# A minibinder series against an Acinetobacter DUF4265 domain-containing protein

The binder covered a long surface on the Acinetobacter DUF4265 domain-containing protein: exposed strand edges, hydrophobic patches, part of a helix and a loop rich in acidic and aromatic residues. All structures and binding outcomes here were computed, not measured.

Target sequence: MGRSLNVLNIYAGKTSSGNTKAEEVLVEDIDVNIYKLLSAPGLALNLAKGDIFKFFNSGEPVKVIHRGGNFNIHIYEANLTLEDYEDFKNELLDYLEGTIDGLSGNNMAITVPSTQGIQRVNSFFINFSEISGNSWAFTNIYKNYEDFDDETLLGWWDKKC

Starting binder: RRYEGMTPEQRLLFGEAARARREERRRLRREILEESDPDSVVFELEGAGAELVEAWDALRRRR

This is the structural model for those sequences.
């Protein structure tokens, strides 16, 4: 009974000139056009490790059918020495059970189990930002990341029982 | 006033600082998109364990 793994080019965003950009992600095949994400994406929004989603083509965002229970956090243009990176990686694991899933130069994609609690996770990264000066953000908690005035939360992490 | 009656969670996520973080992330993300290859972006797989990293490398080589 073997697992079927694949790499998909999923929608990641558009340039200012309107060119579509895709991101390569590792997935497990679940069914026709249905996949499970195995690592946090570094650019694609509203998607996290463990999510099950529909994928048809890279021209539009994937459609999440089932949340896997992880937050996806992006840190862009981190200015960390190798020592500071390893310290952060260890602290992230120890405090939040978090992992750095993806790297592109100084840009990180991070998985944190939502069972840690969004306030605790938020406080951790606020403290990190104050110490390091690096920008950070949750990438799978808002309904509309393209509209700064739309503060509608998805809410999937606040499950009763 | 705008945030009156919010839970502690909502105040953490909707405040002026949270909005500023979203704006800064959007700006930095846009810079990555503008500078990347035209076809696709790759974040190198980390922390996934040897079996998944090997599968990742093998699958990308076949493309």
């Amino acid at each position: 009974m073997g697992r079927s793994l694949n790499v998909l080019n999923i929608y990641a965003g558009k340039t200012s000139s309107g060119n579509t950009k895709a991101e390569e992600v590792l997935v497990e095949d679940i069914d026709v056009n249905i996949y499970k994400l195995l690592s946090a994406p570094g650019l694609a929004l509203n998607l996290a490790k463990g999510d099950i989603f529909k994928f048809f083509n890279s021209g539009e965002p994937v459609k999440v059918i089932h949340r896997g229970g992880n937050f996806n956090i992006h840190i862009y243009e981190a200015n960390l020495t190798l020592e500071d990176y390893e310290d952060f990686k260890n602290e992230l694991l120890d405090y939040l059970e978090g992992t750095i899933d993806g790297l592109s130069g100084n840009n990180m994609a991070i998985t944190v189990p939502s069972t840690q609690g969004i306030q605790r996770v938020n406080s951790f990264f606020i403290n990190f930002s104050e110490i390091s000066g690096n920008s950070w953000a949750f990438t799978n908690i808002y309904k509309n990341y393209e509209d700064f005035d739309d503060e509608t939360l998805l809410g999937w992490w606040d499950k009763k029982c | 006033r705008r945030y009156e009656g919010m839970t502690p969670e909502q105040r953490l996520l909707f405040g002026e600082a949270a909005r500023a973080r979203r704006e800064e992330r959007r700006r930095l993300r846009r810079e990555i998109l503008e500078e990347s290859d035209p076809d696709s972006v790759v974040f190198e797989l980390e922390g996934a364990g040897a079996e998944l990293v090997e599968a990742w490398d093998a699958l990308r080589r076949r493309r």

The 63-residue binder had three helices. The first lay near target Ile118, the second ran from target Phe148 past Tyr76, and the third covered target Val7 and Leu26. The loop between the last two paired with target strands. Each mutant was made from the running best and compared with it.

## Asp39→Thr

Asp39→Thr ranked about the same as the start and was not kept. Either side chain at this loop position only grazed target Ala22, so there was probably little to gain or lose locally.

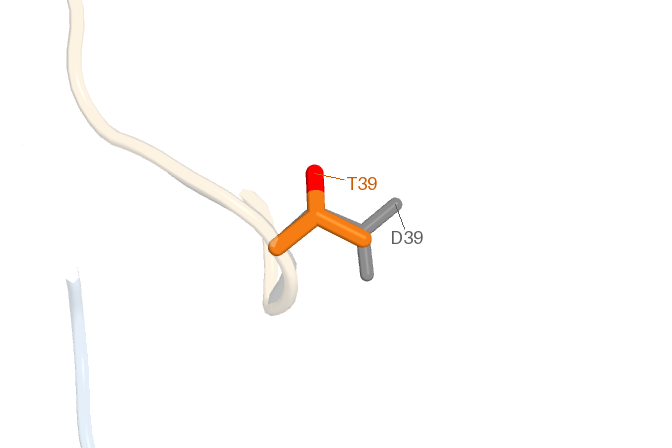
Asp39→Thr, with the old side chain gray and the new one orange; target residues, blue in close-ups, are too distant to appear here. Here and below, any dashes link polar atoms that lie close in one sampled model; only those that persist from model to model count as bonds in the text.

## Phe43→Val

With Phe43→Val, computed binding went down. The phenylalanine had reached from the binder's long loop to target Gly42, Leu43, Gly102, Leu103, Ser104 and Asn107. The mutant could not be placed reliably, but valine is plausibly too small to cover a surface where glycines leave room for a flat ring.

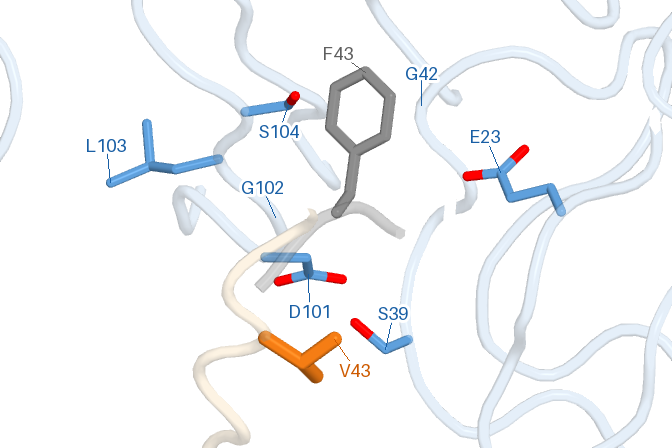
Phe43→Val laid onto the earlier pose, near target Gly42, Gly102, Leu103 and Ser104.

## Ile32→Val + Leu33→Lys

Ile32→Val + Leu33→Lys ranked worse. In the binder's second helix, Ile32 had rested against target Leu43, Tyr76 and Asn107, and Leu33 against target Gly13 and Lys21. No dependable pose emerged. Lost hydrophobic bulk or a new positive charge beside target Lys21 could each have been responsible.

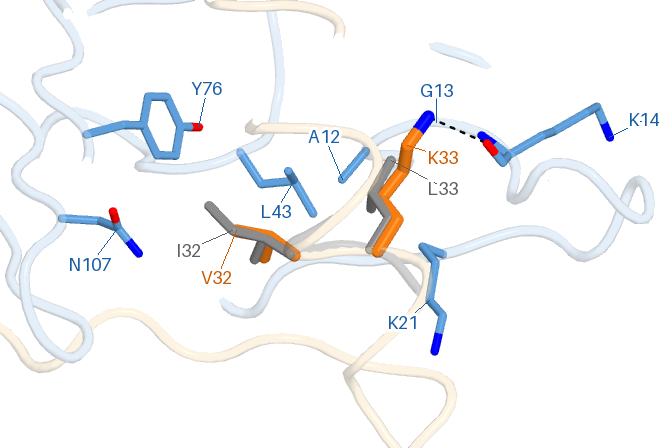
Ile32→Val + Leu33→Lys with target Gly13, Lys21, Leu43, Tyr76 and Asn107.

## Leu45→Tyr

Leu45→Tyr came out behind in the prediction. This loop leucine had only brushed target Leu26, Ser39 and Asp101, and the mutant's placement was uncertain, so the contacts did not explain the decline.

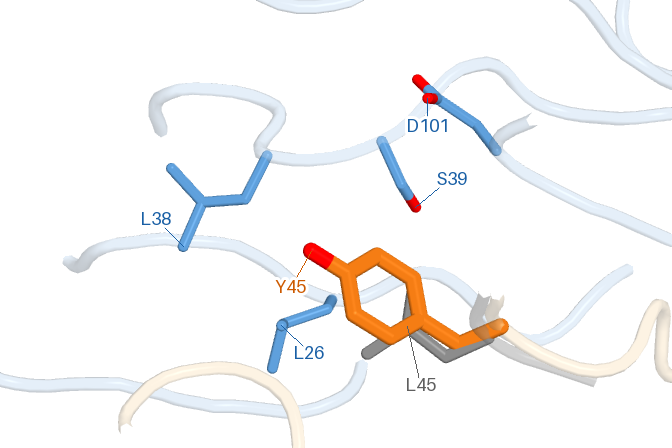
Leu45→Tyr with target Leu26, Leu38, Ser39 and Asp101.

## Arg21→Thr + Arg29→Trp

Arg21→Thr + Arg29→Trp left computed binding about level and was set aside. In the second helix, Thr21 gave up the arginine's contact with target Trp136. Binder Trp29 kept a hydrogen bond to the backbone of target Leu43, lost one to Ala12, and spread over Gly13, Leu43, Leu45 and Tyr76. Gains and losses may have cancelled.

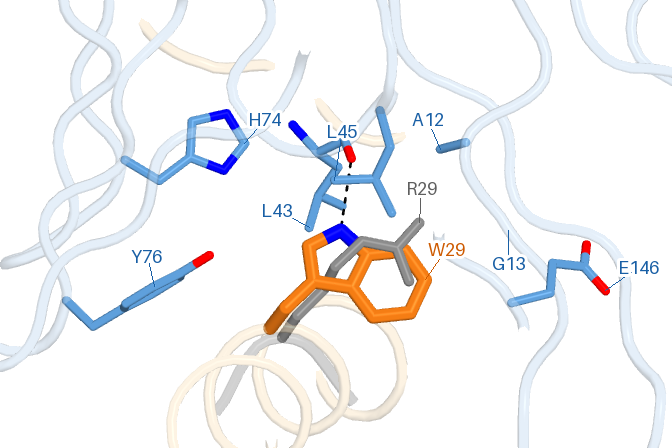
Arg29→Trp with target Ala12, Gly13, Leu43, Leu45 and Tyr76.

## Arg21→Ile

Arg21→Ile made no clear difference to the ranking and was not kept. Isoleucine preserved the contact with target Trp136 and added Ala137. In this pose, the position seemed to need no positive charge.

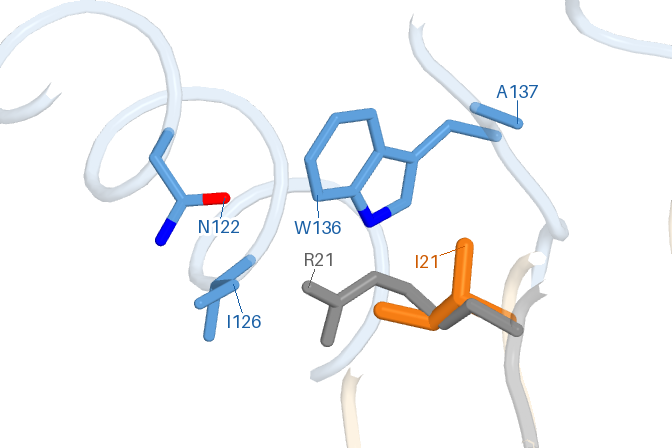
Arg21→Ile with target Asn122, Ile126, Trp136 and Ala137.

## Trp56→Phe

After Trp56→Phe, the modelled interaction was about as strong as before, and the start remained the running best. From the third helix, both rings lay against target Val7, Glu24, Val25 and Leu26, suggesting that the smaller aromatic was enough for this patch.

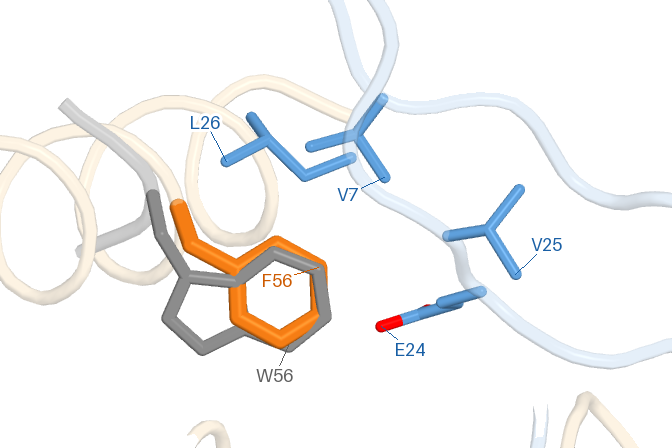
Trp56→Phe with target Val7, Glu24, Val25 and Leu26.

## Val41→Asn + Phe43→Leu

Val41→Asn + Phe43→Leu weakened the modelled interaction. Binder Val41 had paired its backbone with target Ala22 and Glu24 while touching Leu43. The mutant's pose was unresolved. Asparagine generally suits strand pairing less well than valine, and leucine lacks phenylalanine's flat face, so either mutation could have contributed.

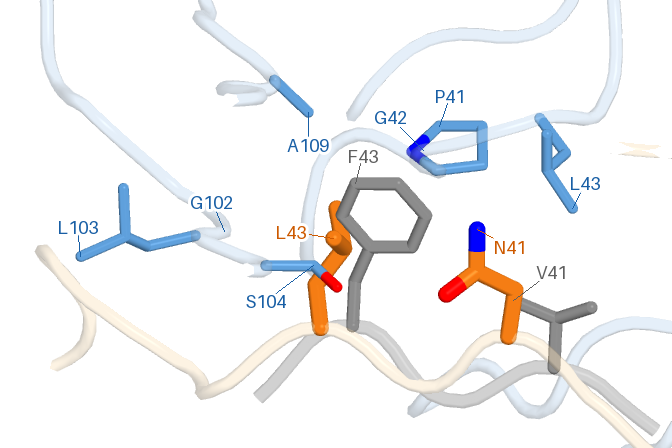
Val41→Asn + Phe43→Leu with target Gly42, Leu43, Gly102 and Leu103.

## Leu12→Glu + Phe43→Glu

Leu12→Glu + Phe43→Glu ranked far worse. Leu12, in the binder's first helix, had contacted target Gln119. No trustworthy complex was obtained. Burying a carboxylate in the phenylalanine's site would probably be costly, although the effect of Glu12 could not be separated.

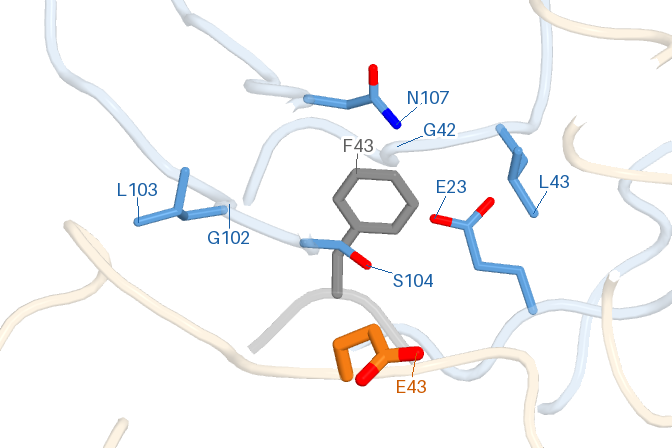
Phe43→Glu with target Glu23, Gly42, Leu43, Gly102 and Leu103.

## Leu12→Ile + Arg29→His

Leu12→Ile + Arg29→His ranked better and became the running best. Binder residue 12 moved from target Gln119 to Glu151 and Leu153. Binder His29 exchanged the arginine's hydrogen bonds for one to the backbone of target Gly42 and settled against Leu43, Tyr76 and Asn107, a site that may suit a compact ring. The pose also shifted, bringing binder Phe14 to target Gln119 and Asn122, and binder Arg21 to target Tyr142. Neither mutation could be credited alone.

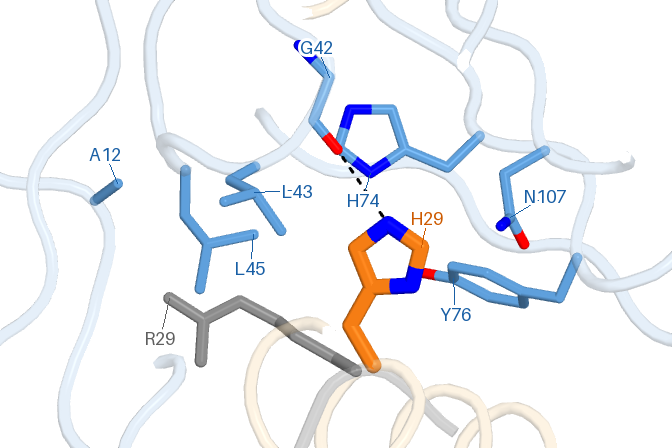
Arg29→His with target Gly42, Leu43, Tyr76 and Asn107.

## Leu13→Ser

Computed binding fell when Leu13→Ser was added to the new running best. This first-helix leucine had leaned on target Ile118 and Phe138, with its backbone hydrogen-bonded to Asn122. Serine held no consistent contact, suggesting that a small polar group could not replace the hydrophobic anchor.

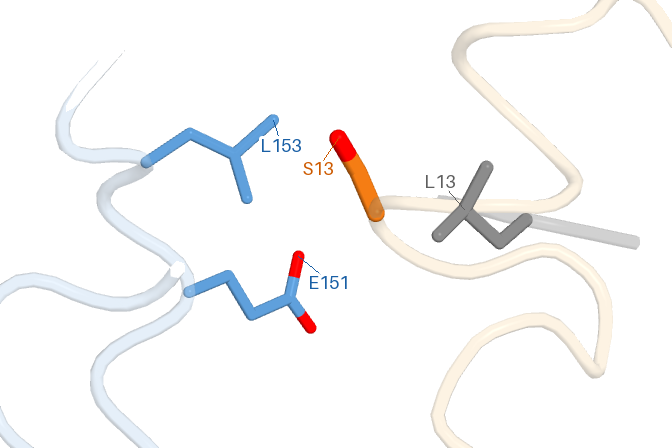
Leu13→Ser, with the old binder laid onto the new pose, near target Glu151 and Leu153.

## Glu9→Leu + Leu33→Tyr

The prediction put Glu9→Leu + Leu33→Tyr behind the running best. In the first helix, Glu9 had hydrogen-bonded to target Trp157 and touched Ile118 and Leu153, whereas leucine only skimmed Ile118 and Gln119. Binder Tyr33 extended its reach from target Leu43 to Ala12, Gly13, Lys14 and Lys21. That broader contact may have been outweighed by the losses at position 9 or the accompanying shift in pose.

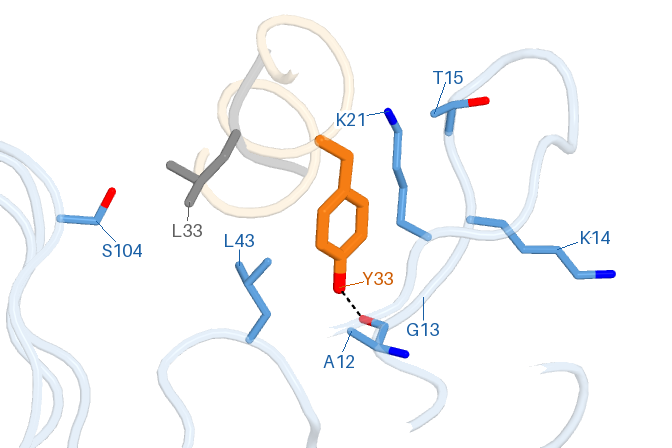
Leu33→Tyr with target Ala12, Gly13, Lys14, Lys21 and Leu43.

## Arg21→Glu

Arg21→Glu ranked worse. In the running best, this arginine lay against target Tyr142 and Phe148 and hydrogen-bonded to the backbones of Asn144, Asp147, Phe148 and Asp150. Glutamate made no lasting contact, and the pose moved. It cannot donate those bonds and was probably repelled by the acidic loop. The threonine and isoleucine tolerated earlier were uncharged and were tested when this position faced target Trp136.

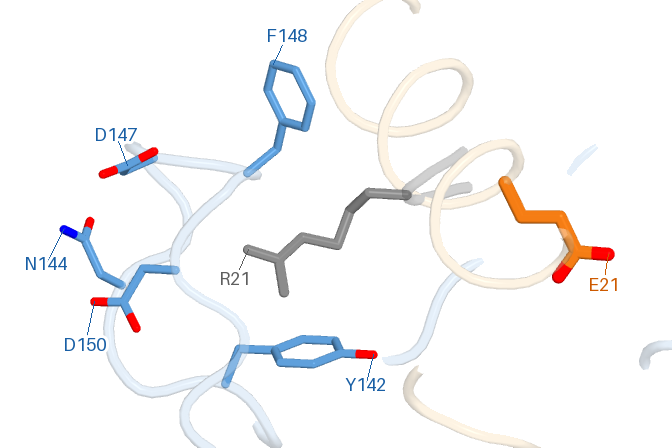
Arg21→Glu with target Tyr142, Asn144, Asp147, Phe148 and Asp150.

## His29→Ile + Trp56→Lys

The modelled interaction got weaker with His29→Ile + Trp56→Lys. In a shifted pose, binder Ile29 touched only target Tyr76, without the hydrogen bonding that arginine, tryptophan and histidine had all provided. Binder Lys56 retained target Glu24 and Leu26 but lost Val7 and Val25, which both aromatics had covered. Either loss may have mattered.

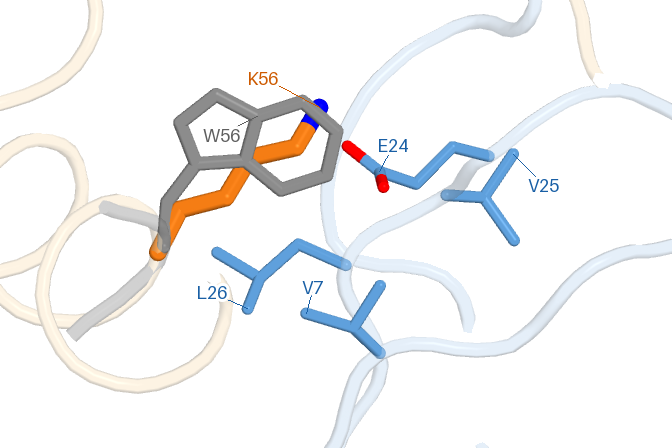
Trp56→Lys with target Val7, Glu24, Val25 and Leu26.

## Pro38→Glu

With Pro38→Glu, computed binding went up, and the mutation was carried forward. Both loop residues hydrogen-bonded through their backbone to target Lys21, so local contacts did not explain the gain. The pose shifted, placing binder Ile12 against target Gln119 and Asn122 and restoring a backbone hydrogen bond from binder Leu13 to target Tyr142. Removing proline's rigidity may have let the binder settle differently.

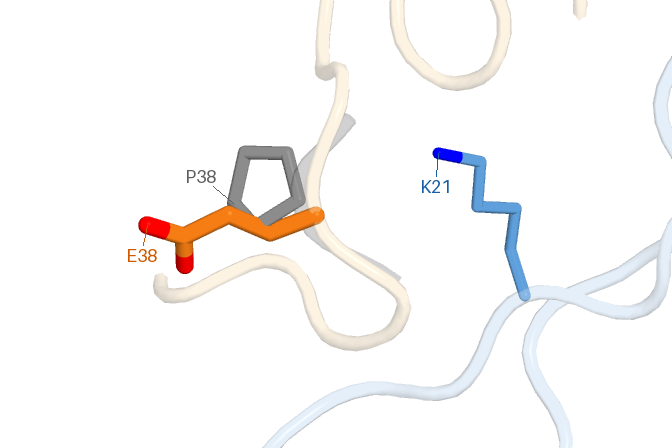
Pro38→Glu beside target Lys21.

## Leu52→Glu + Leu59→Tyr

Leu52→Glu + Leu59→Tyr came out ahead in the prediction and became the running best. In the third helix, Glu52 kept the contact with target Leu26 and added a salt bridge to Arg3. Binder Tyr59 stayed on target Val7, traded Leu5 and Asn6 for Glu24, and hydrogen-bonded to Asn9. Binder Glu51 also gained a salt bridge to target Arg3. Adding polar partners while retaining nonpolar contact probably helped, though neither mutation was tested alone.

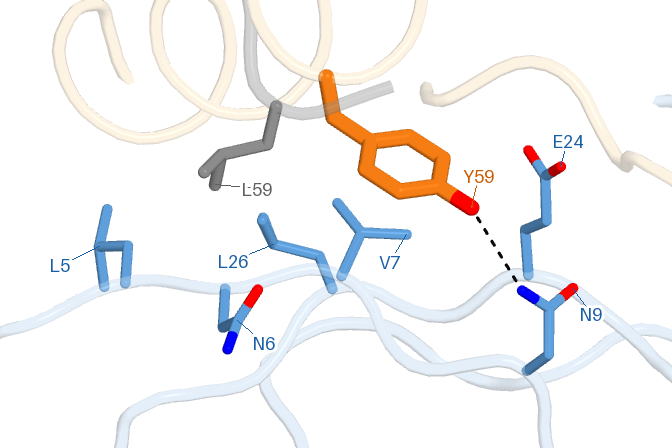
Leu59→Tyr with target Leu5, Asn6, Val7, Asn9 and Glu24.

## Glu24→Tyr + Glu34→Ser

Glu24→Tyr + Glu34→Ser ranked about level with the running best and was not kept. In the binder's second helix, position 24 went from grazing target Ser135 to resting on it and hydrogen-bonding to the Tyr76 backbone. Binder Ser34 lost the glutamate's hydrogen bonds to target Ser16 and scarcely reached Thr15. The two changes may have offset each other.

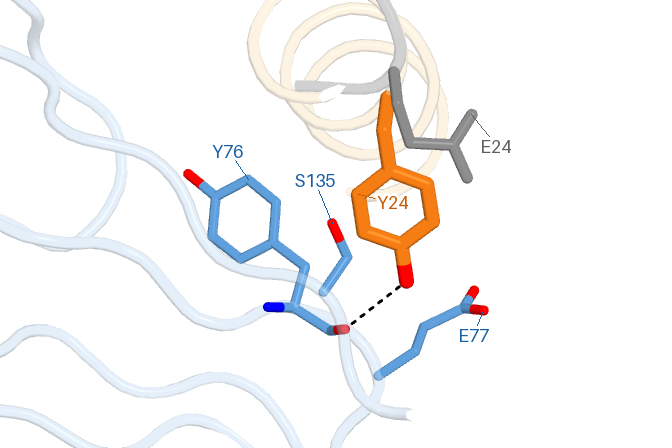
Binder Glu24→Tyr with target Tyr76, Glu77 and Ser135.

## Leu12→Ile + Arg29→His + Pro38→Glu + Leu52→Glu + Leu59→Tyr

The overall best design carried these five mutations. It ranked far better than the start, and its interface was predicted with confidence.

Final binder: RRYEGMTPEQRILFGEAARARREERRRLHREILEESDEDSVVFELEGAGAEEVEAWDAYRRRR

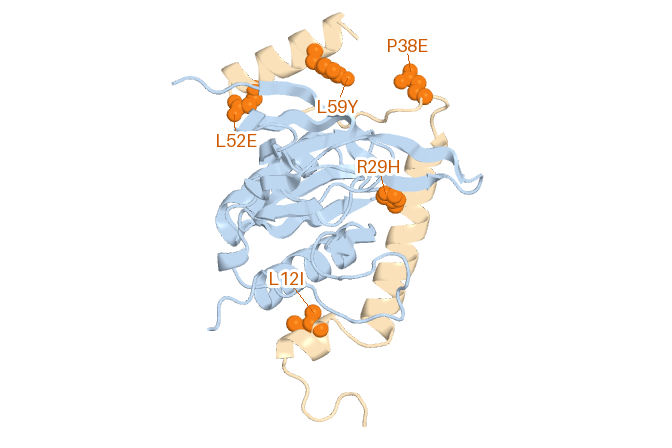
The final complex, with the target pale blue, the binder pale orange and side chains that differ from the start as orange spheres.

## What this target wants from a binder

The predictions favored a loop that paired with target strands through binder residues 39, 41, 44 and 46 and set Phe43 against target Gly42 and Gly102. Every mutant lacking that ring ranked worse, though only valine was tested alone. In the same loop, glutamate was preferred to proline at 38, and leucine to tyrosine at 45.

Along the first two helices, the predictions favored hydrophobic leucine at binder position 13 and arginine facing the target's acidic loop, a role filled by binder Arg22 in the final design. Paired mutations gave more tentative support to binder Glu9, Ile12, Ile32, Leu33 and a hydrogen-bonding histidine at 29.

On the third helix, they favored an aromatic at binder position 56, either tryptophan or phenylalanine, and the combination of glutamate at 52 near target Arg3 with tyrosine at 59 near target Asn9.

The binder changes that the predictions most clearly disfavored were a small polar residue at 13, a negative charge at 21, tyrosine at 45 and loss of the ring at 43. Lysine at 33 or 56 and asparagine at 41 also warranted caution, although each appeared only alongside another mutation.